Researcher: Which surface of the target, the tail terminator, does this minibinder cover?

The target sequence is MPALYPAMLPADMVALAVAYLTPQPALTVPVGSKLPPTRTDATLPDGFLRVEFGGGSRANLLEWDLDLILFGYHPDEVEASNISRTATALMDAATGLTIDTWYVVWARATSLTHESKDPNVATPRYRSMVTWRVQGQPIGSPITP

The starting binder, 70 residues long, is SGIMNQYRNLGRQVEEEANKMSYEERMEYLQMMYDKARNKLKAFEAMGDDYQDEVDAIQEFMDFVEGLMQ

Here is the predicted structure of the unmutated complex.
Amino acid sequence: MPALYPAMLPADMVALAVAYLTPQPALTVPVGSKLPPTRTDATLPDGFLRVEFGGGSRANLLEWDLDLILFGYHPDEVEASNISRTATALMDAATGLTIDTWYVVWARATSLTHESKDPNVATPRYRSMVTWRVQGQPIGSPITP
Amino acid sequence: SGIMNQYRNLGRQVEEEANKMSYEERMEYLQMMYDKARNKLKAFEAMGDDYQDEVDAIQEFMDFVEGLMQ
């Protein structure tokens, strides 16, 4: 039996966030989903923003709530916090933007920046979370295959 | 790529803002934007091939900004 309405594809939250954050002039460090190689003492030489998908859920028929965890890393603890806080503010400001064809219905910081040590990396790390509500995109027709 | 599209959008925003400025202010603004992008380009280049899309996008943006300074 065919579906009564089209399936709605959720955005790839990590890819979307990296595309939004990377060019931001206020964010002075690289952004990615995996850390660059650490030194032999398990430290990072420079600042980095690591983003991690925090999961999500269907908000309604057309929209998904997508969580993103923002990890600011830097040898200087104050700068690690500043990276995370800056990324949080930028993500929180995304309400109403269209990024790579994906419409952000609203954005909200859902967990503000706090220290969160990485068990595998000696470099200071600060963690926050933002939720975006993003319109899904239909895949296929419920009436025609 | 999505990174390329976002840097092209930034380029348009930078051009729009620069056009609102006096010549001297415009050159200072454009130089600042160029320098920020160059620093980020160097950081991505140091992290290897996984970030080639970012490198390409930033290079195109820097070329665009440099053109506005002519």
């Amino acid at each position: 039996m065919p579906a009564l309405y089209p399936a709605m594809l959720p955005a790839d939250m990590v890819a979307l966030a990296v595309a939004y954050l990377t060019p931001q002039p206020a964010l002075t460090v690289p952004v990615g989903s995996k850390l660059p190689p650490t030194r032999t003492d398990a430290t990072l030489p420079d600042g980095f923003l690591r983003v991690e998908f925090g999961g999500g859920s269907r908000a309604n028929l057309l929209e998904w709530d997508l969580d993103l965890i923002l990890f600011g890393y830097h040898p200087d603890e104050v700068e690690a916090s500043n990276i995370s806080r800056t990324a949080t503010a930028l993500m929180d400001a995304a309400t109403g933007l269209t990024i790579d064809t994906w419409y952000v219905v609203w954005a909200r910081a859902t967990s503000l920046t706090h220290e969160s040590k990485d068990p595998n990396v000696a470099t200071p790390r600060y963690r926050s979370m933002v939720t975006w509500r993003v319109q899904g995109q239909p895949i296929g027709s419920p009436i025609t295959p | 790529s999505g990174i390329m599209n976002q840097y092209r959008n930034l380029g348009r925003q930078v051009e729009e803002e620069a056009n609102k400025m006096s010549y001297e202010e415009r050159m200072e603004y454009l130089q600042m934007m160029y320098d920020k992008a160059r620093n980020k380009l160097k950081a991505f280049e140091a992290m290897g091939d996984d970030y080639q899309d970012e490198v390409d996008a930033i290079q195109e943006f820097m070329d665009f900004v440099e053109g506005l300074m002519q």

Modeller: It covers one face of a target helix, the proline-rich loop that follows, and nearby loop and strand residues. All structures and outcomes here are computed, and no affinity is measured.

Researcher: Binder K40, in helix 2, hydrogen-bonds to the backbone of target T22, Q24 and L27 and rests against T28. What does K40T do to affinity?

Modeller: It lowers predicted affinity sharply, leaving no reliable bound arrangement. Threonine is probably too short to reach the backbone carbonyls that accept hydrogen bonds from lysine. K40 stays.

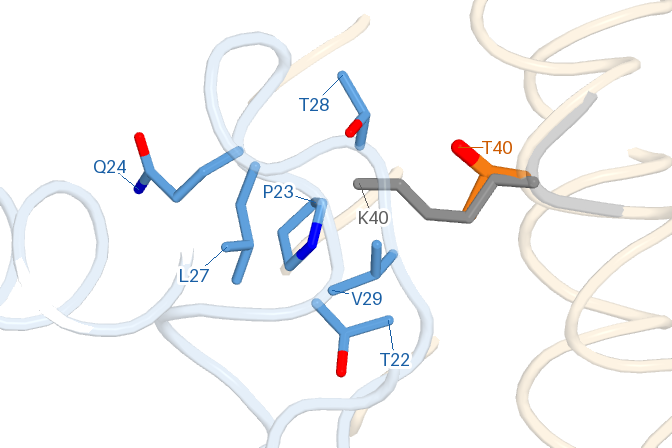
K40T overlaid on the earlier pose, with the old side chain gray, the new one orange, and target residues including T22, Q24 and L27 blue. Throughout, dashed lines are the polar contacts of just the one model drawn; only those that persist from model to model count as bonds in the text.

Researcher: Binder G2, in helix 1, only grazes target A19 and D100. Does G2M make binding less effective?

Modeller: No, more effective in the prediction. Methionine lies against target L16, A19 and D100, plausibly covering surface that glycine leaves bare. Binder N5 also replaces Q6 in hydrogen-bonding to target D100. G2M enters the working design.

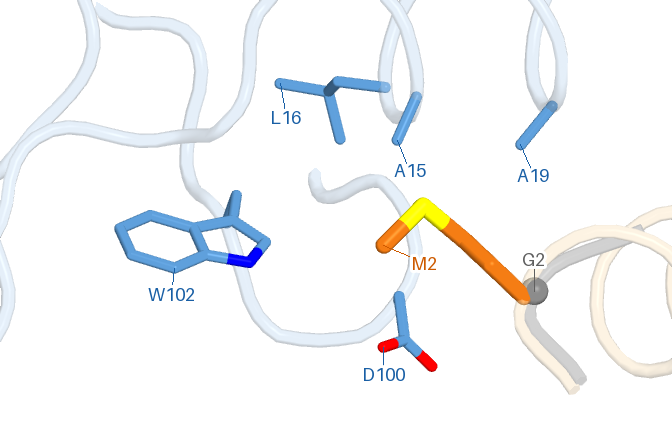
G2M beside target L16, A19 and D100.

Researcher: Binder A43, in helix 2, sits against target P30. Does A43E tend to improve or spoil binding?

Modeller: It is predicted to spoil it badly, and no dependable complex emerges. A negative charge may be unwelcome beside the nonpolar proline and the target's nearby D46. Alanine stays.

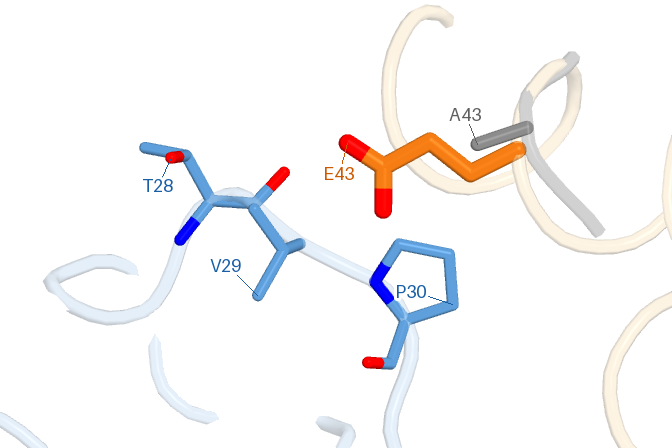
A43E overlaid on the earlier pose near target T28, V29 and P30.

Researcher: Binder M33, in helix 2, touches target P25. What does M33V do to affinity?

Modeller: It lowers computed affinity. Valine keeps no steady hold on the target, probably for lack of reach. Binder I3 gains contact with target P23, and binder D50 a salt bridge with target K34, but these apparently do not compensate. M33 stays.

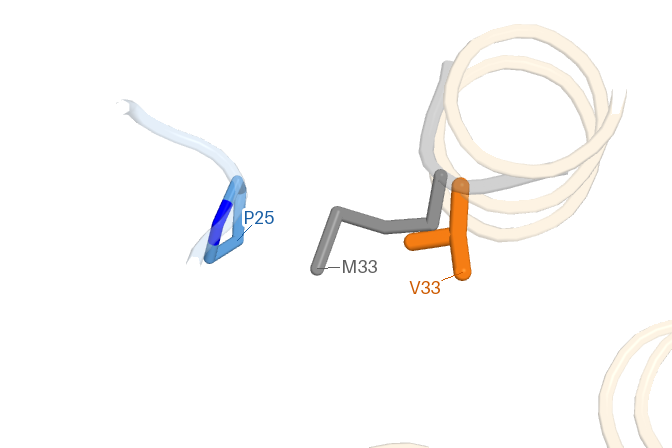
M33V beside target P25.

Researcher: Back at binder A43, against target P30, does A43V make binding less effective?

Modeller: Yes, far less effective as modelled, so it is dropped. Valine touches both P30 and P45 on the target, so contacts alone do not explain the loss. Its branching next to the backbone may suit this helical site poorly.

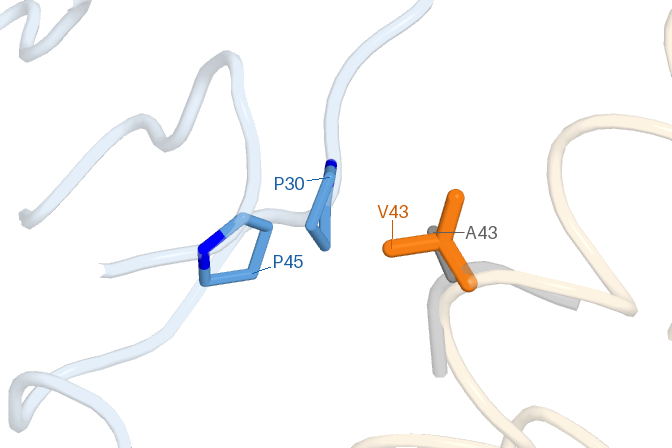
A43V with target P30 and P45.

Researcher: Binder I3, in helix 1, lies against target V18 and A19. Would I3V improve or spoil binding?

Modeller: It seems to do neither in the prediction. Valine touches the same residues, suggesting that isoleucine's extra carbon adds little. The working design keeps I3.

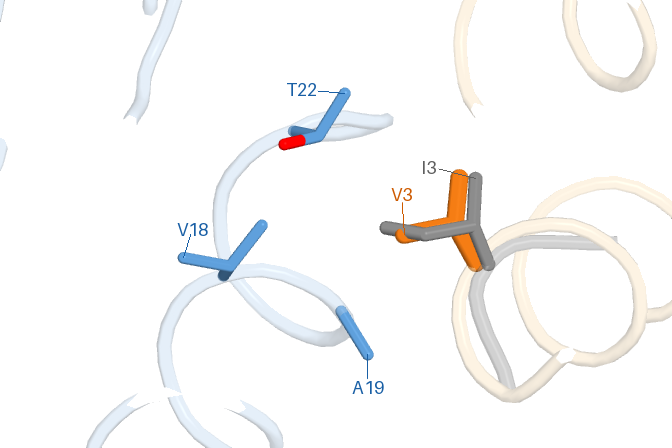
I3V beside target V18 and A19.

Researcher: Binder Y7, in helix 1, rests on target T22 and P23 and hydrogen-bonds to the T22 backbone. What does Y7L do to affinity?

Modeller: It greatly lowers predicted affinity. Leucine retains only the contact with target P23. It has neither the ring nor the hydroxyl, and this trial cannot separate their contributions. Y7 stays.

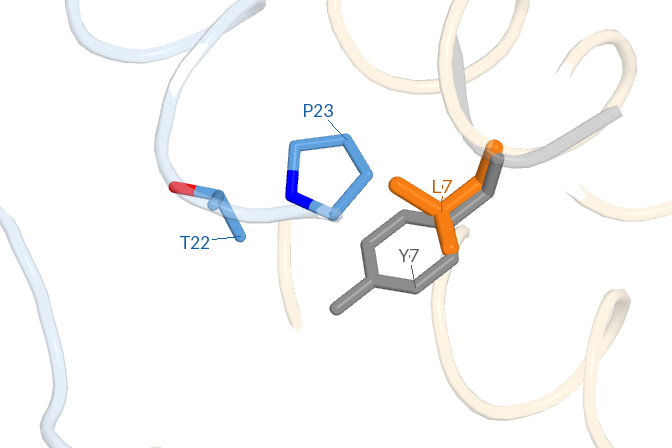
Y7L with target T22 and P23.

Researcher: Binder E54, in helix 3, just brushes target V18 and T22. Does E54P make binding less effective?

Modeller: No, it is predicted to be more effective. Proline scarcely meets target T22, so direct contact explains little, but binder D50 gains a salt bridge with target K34. Proline's restricted backbone may steady the start of the helix and the preceding loop. E54P joins G2M in the working design.

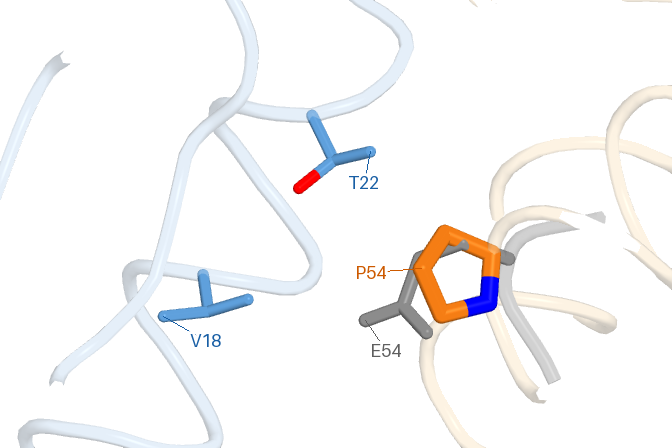
E54P near target V18 and T22.

Researcher: In that binder loop, Y51 now lies against target G32 and F48 and hydrogen-bonds to the K34 backbone. Does Y51E tend to improve or spoil binding?

Modeller: It spoils modelled binding severely, with no trustworthy placement of the binder. Glutamate lacks the aromatic surface and the hydroxyl, and probably brings charge to a patch that prefers a ring. Y51 stays.

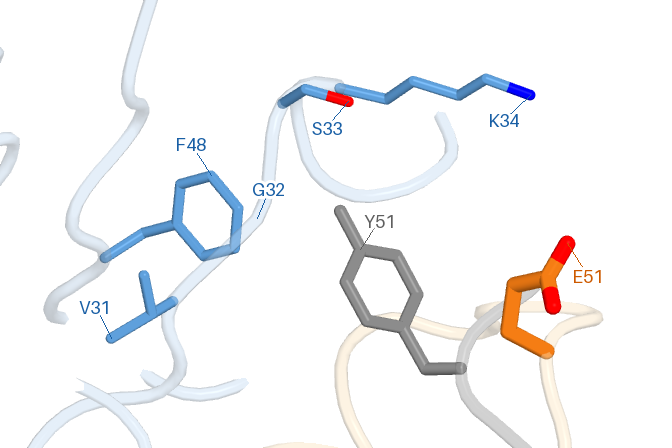
Y51E overlaid on the earlier pose near target G32, K34 and F48.

Researcher: Binder P54 makes only glancing contact with target T22. What does P54L do to affinity?

Modeller: It lowers expected affinity steeply, and the binder finds no convincing position. Losing so faint a contact hardly explains that. Leucine may alter the local backbone or crowd the interface in a way that glutamate and proline do not. P54 stays.

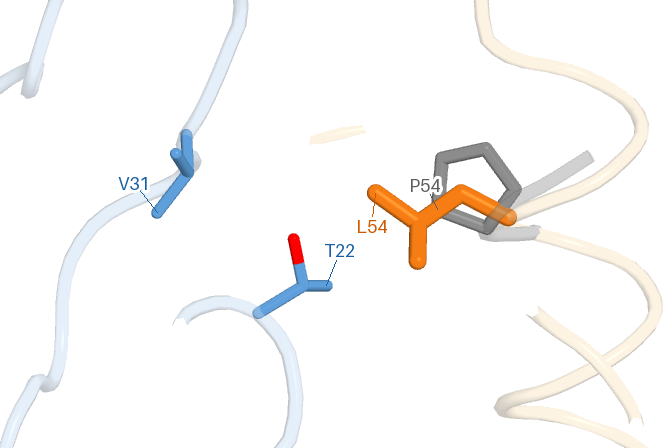
P54L overlaid on the earlier pose near target T22 and V31.

Researcher: In the working design, binder I3 touches target A19. Does I3F make binding less effective?

Modeller: Yes, less effective by prediction. Phenylalanine contacts target V18, A19 and T22, and binder L10 gains target P25. However, binder D50 loses its salt bridge, and binder Y51 loses target G32 and F48. The bulky ring may shift the binder at its loop's expense. I3 stays.

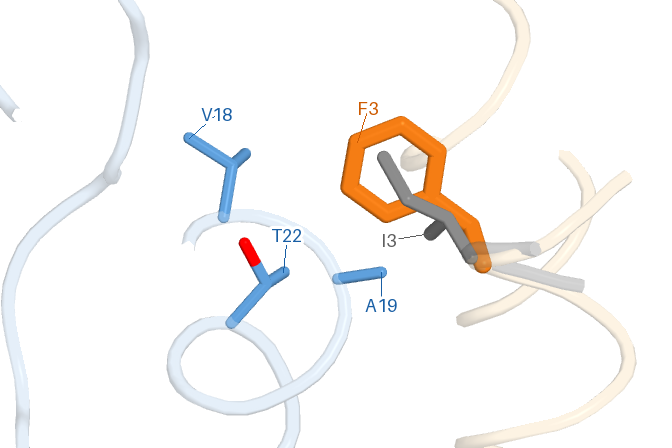
I3F beside target V18, A19 and T22.

Researcher: Binder Q6, in helix 1, rests against target A19 and I99. Would Q6N improve or spoil binding?

Modeller: Apparently neither, as computed. Asparagine keeps target A19, loses I99 and hydrogen-bonds to D100, while binder L10 picks up target P25. The gains and loss may offset each other. Q6 is retained.

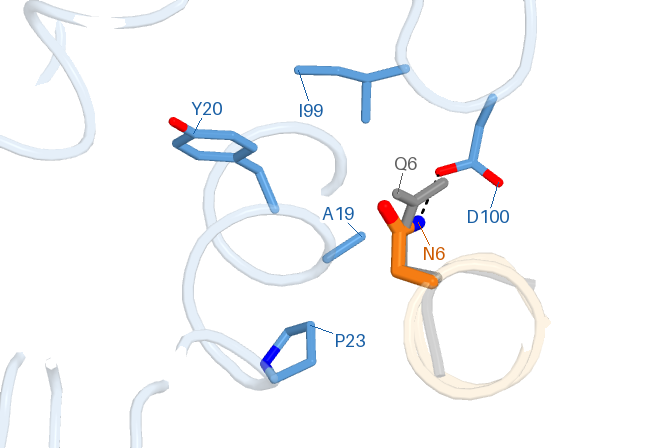
Q6N with target A19, I99 and D100.

Researcher: Binder A43 now touches target P30 and P45. What does A43R do to affinity?

Modeller: Nothing meaningful; predicted affinity holds steady. Arginine lies against target P30 and D46, forms a salt bridge with D46 and hydrogen-bonds to the G47 backbone. Its flexible stem and positive charge may explain why it is tolerated where valine and glutamate are not. The mutation is not carried forward.

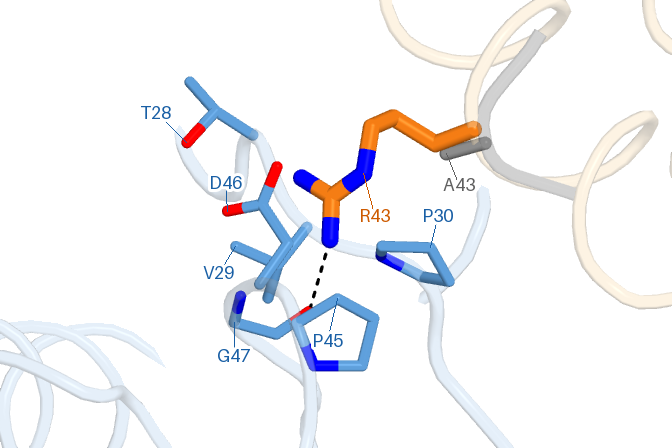
A43R with target P30, P45, D46 and G47.

Researcher: Returning to binder Y51, which engages target G32, F48 and the K34 backbone, does Y51Q make binding less effective?

Modeller: Yes, less effective in the model. Glutamine makes no lasting target contact, although binder L10 gains target P25. The loss is milder than with glutamate, suggesting that removing tyrosine is costly and adding negative charge costs more. Y51 stays.

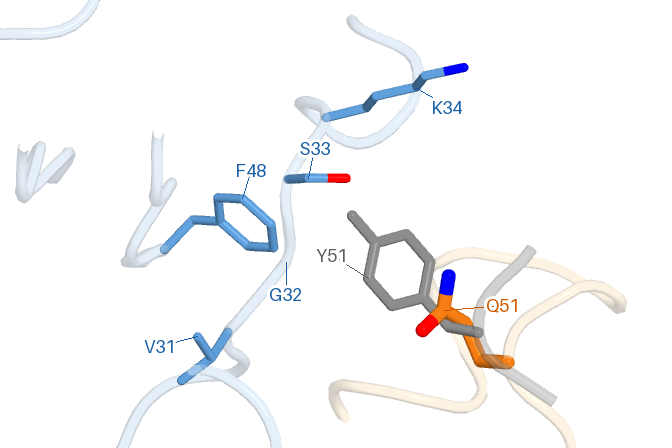
Y51Q near target G32, K34 and F48.

Researcher: Binder L10, in helix 1, sits against target P23. Does L10I tend to improve or spoil binding?

Modeller: It tends to spoil predicted binding. Isoleucine still touches target P23, so the contacts offer no explanation. Branching closer to the backbone may fit the helix less well. L10 stays.

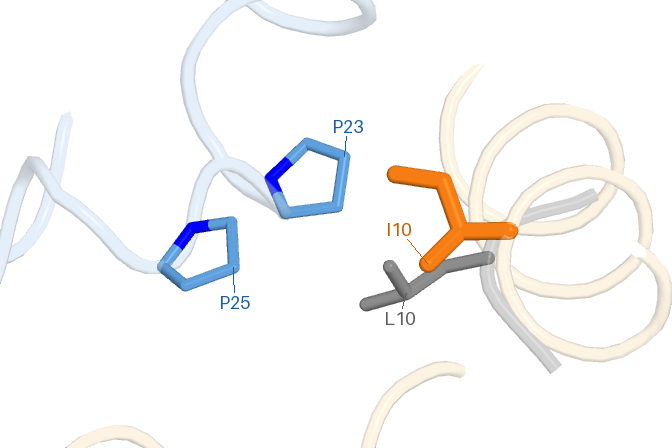
L10I beside target P23 and P25.

Researcher: Binder K40 still bonds to the backbone of target T22, Q24 and L27 and touches T28. What does K40S do to affinity?

Modeller: It lowers computed affinity drastically, giving no credible complex. Like threonine, serine offers a short, neutral side chain that presumably cannot replace lysine's reach and charge. K40 stays.

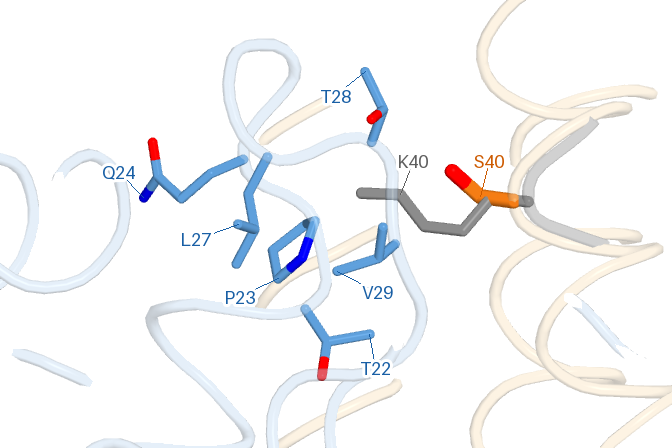
K40S overlaid on the earlier pose near target T22, Q24, L27 and T28.

Researcher: Which design is best overall?

Modeller: The one carrying G2M and E54P, whose predicted binding is far better than that of the start.

Its sequence is SMIMNQYRNLGRQVEEEANKMSYEERMEYLQMMYDKARNKLKAFEAMGDDYQDPVDAIQEFMDFVEGLMQ

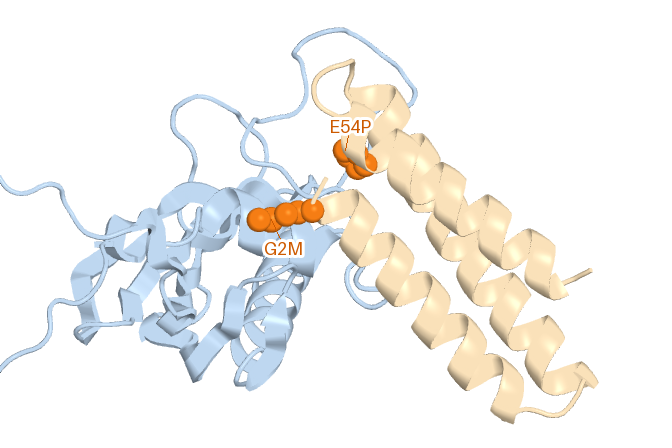
The final complex, with the target pale blue, the binder pale orange, and the G2M and E54P side chains as orange spheres.

Researcher: What does this target want from a binder?

Modeller: The predictions favor long side chains that hydrogen-bond to the backbone in and beside its loop: binder K40 to target T22, Q24 and L27, binder Y7 to target T22, and binder Y51 to target K34. Around these they favor nonpolar cover, with binder M2 on the target helix, L10 on target P23 and M33 on target P25. Binder F44 and M47 cover target P30, though no trial tests them. Proline is preferred at binder position 54, perhaps for shaping the neighbouring loop.

There is some latitude in the binder: isoleucine or valine at 3, glutamine or asparagine at 6, and alanine or arginine at 43. The predictions argue against shortening K40 or M33, replacing either interface tyrosine, or placing phenylalanine at 3, isoleucine at 10, valine or glutamate at 43, or leucine at 54. As A43V and I3F show, a side chain can touch more of the target and still weaken predicted binding.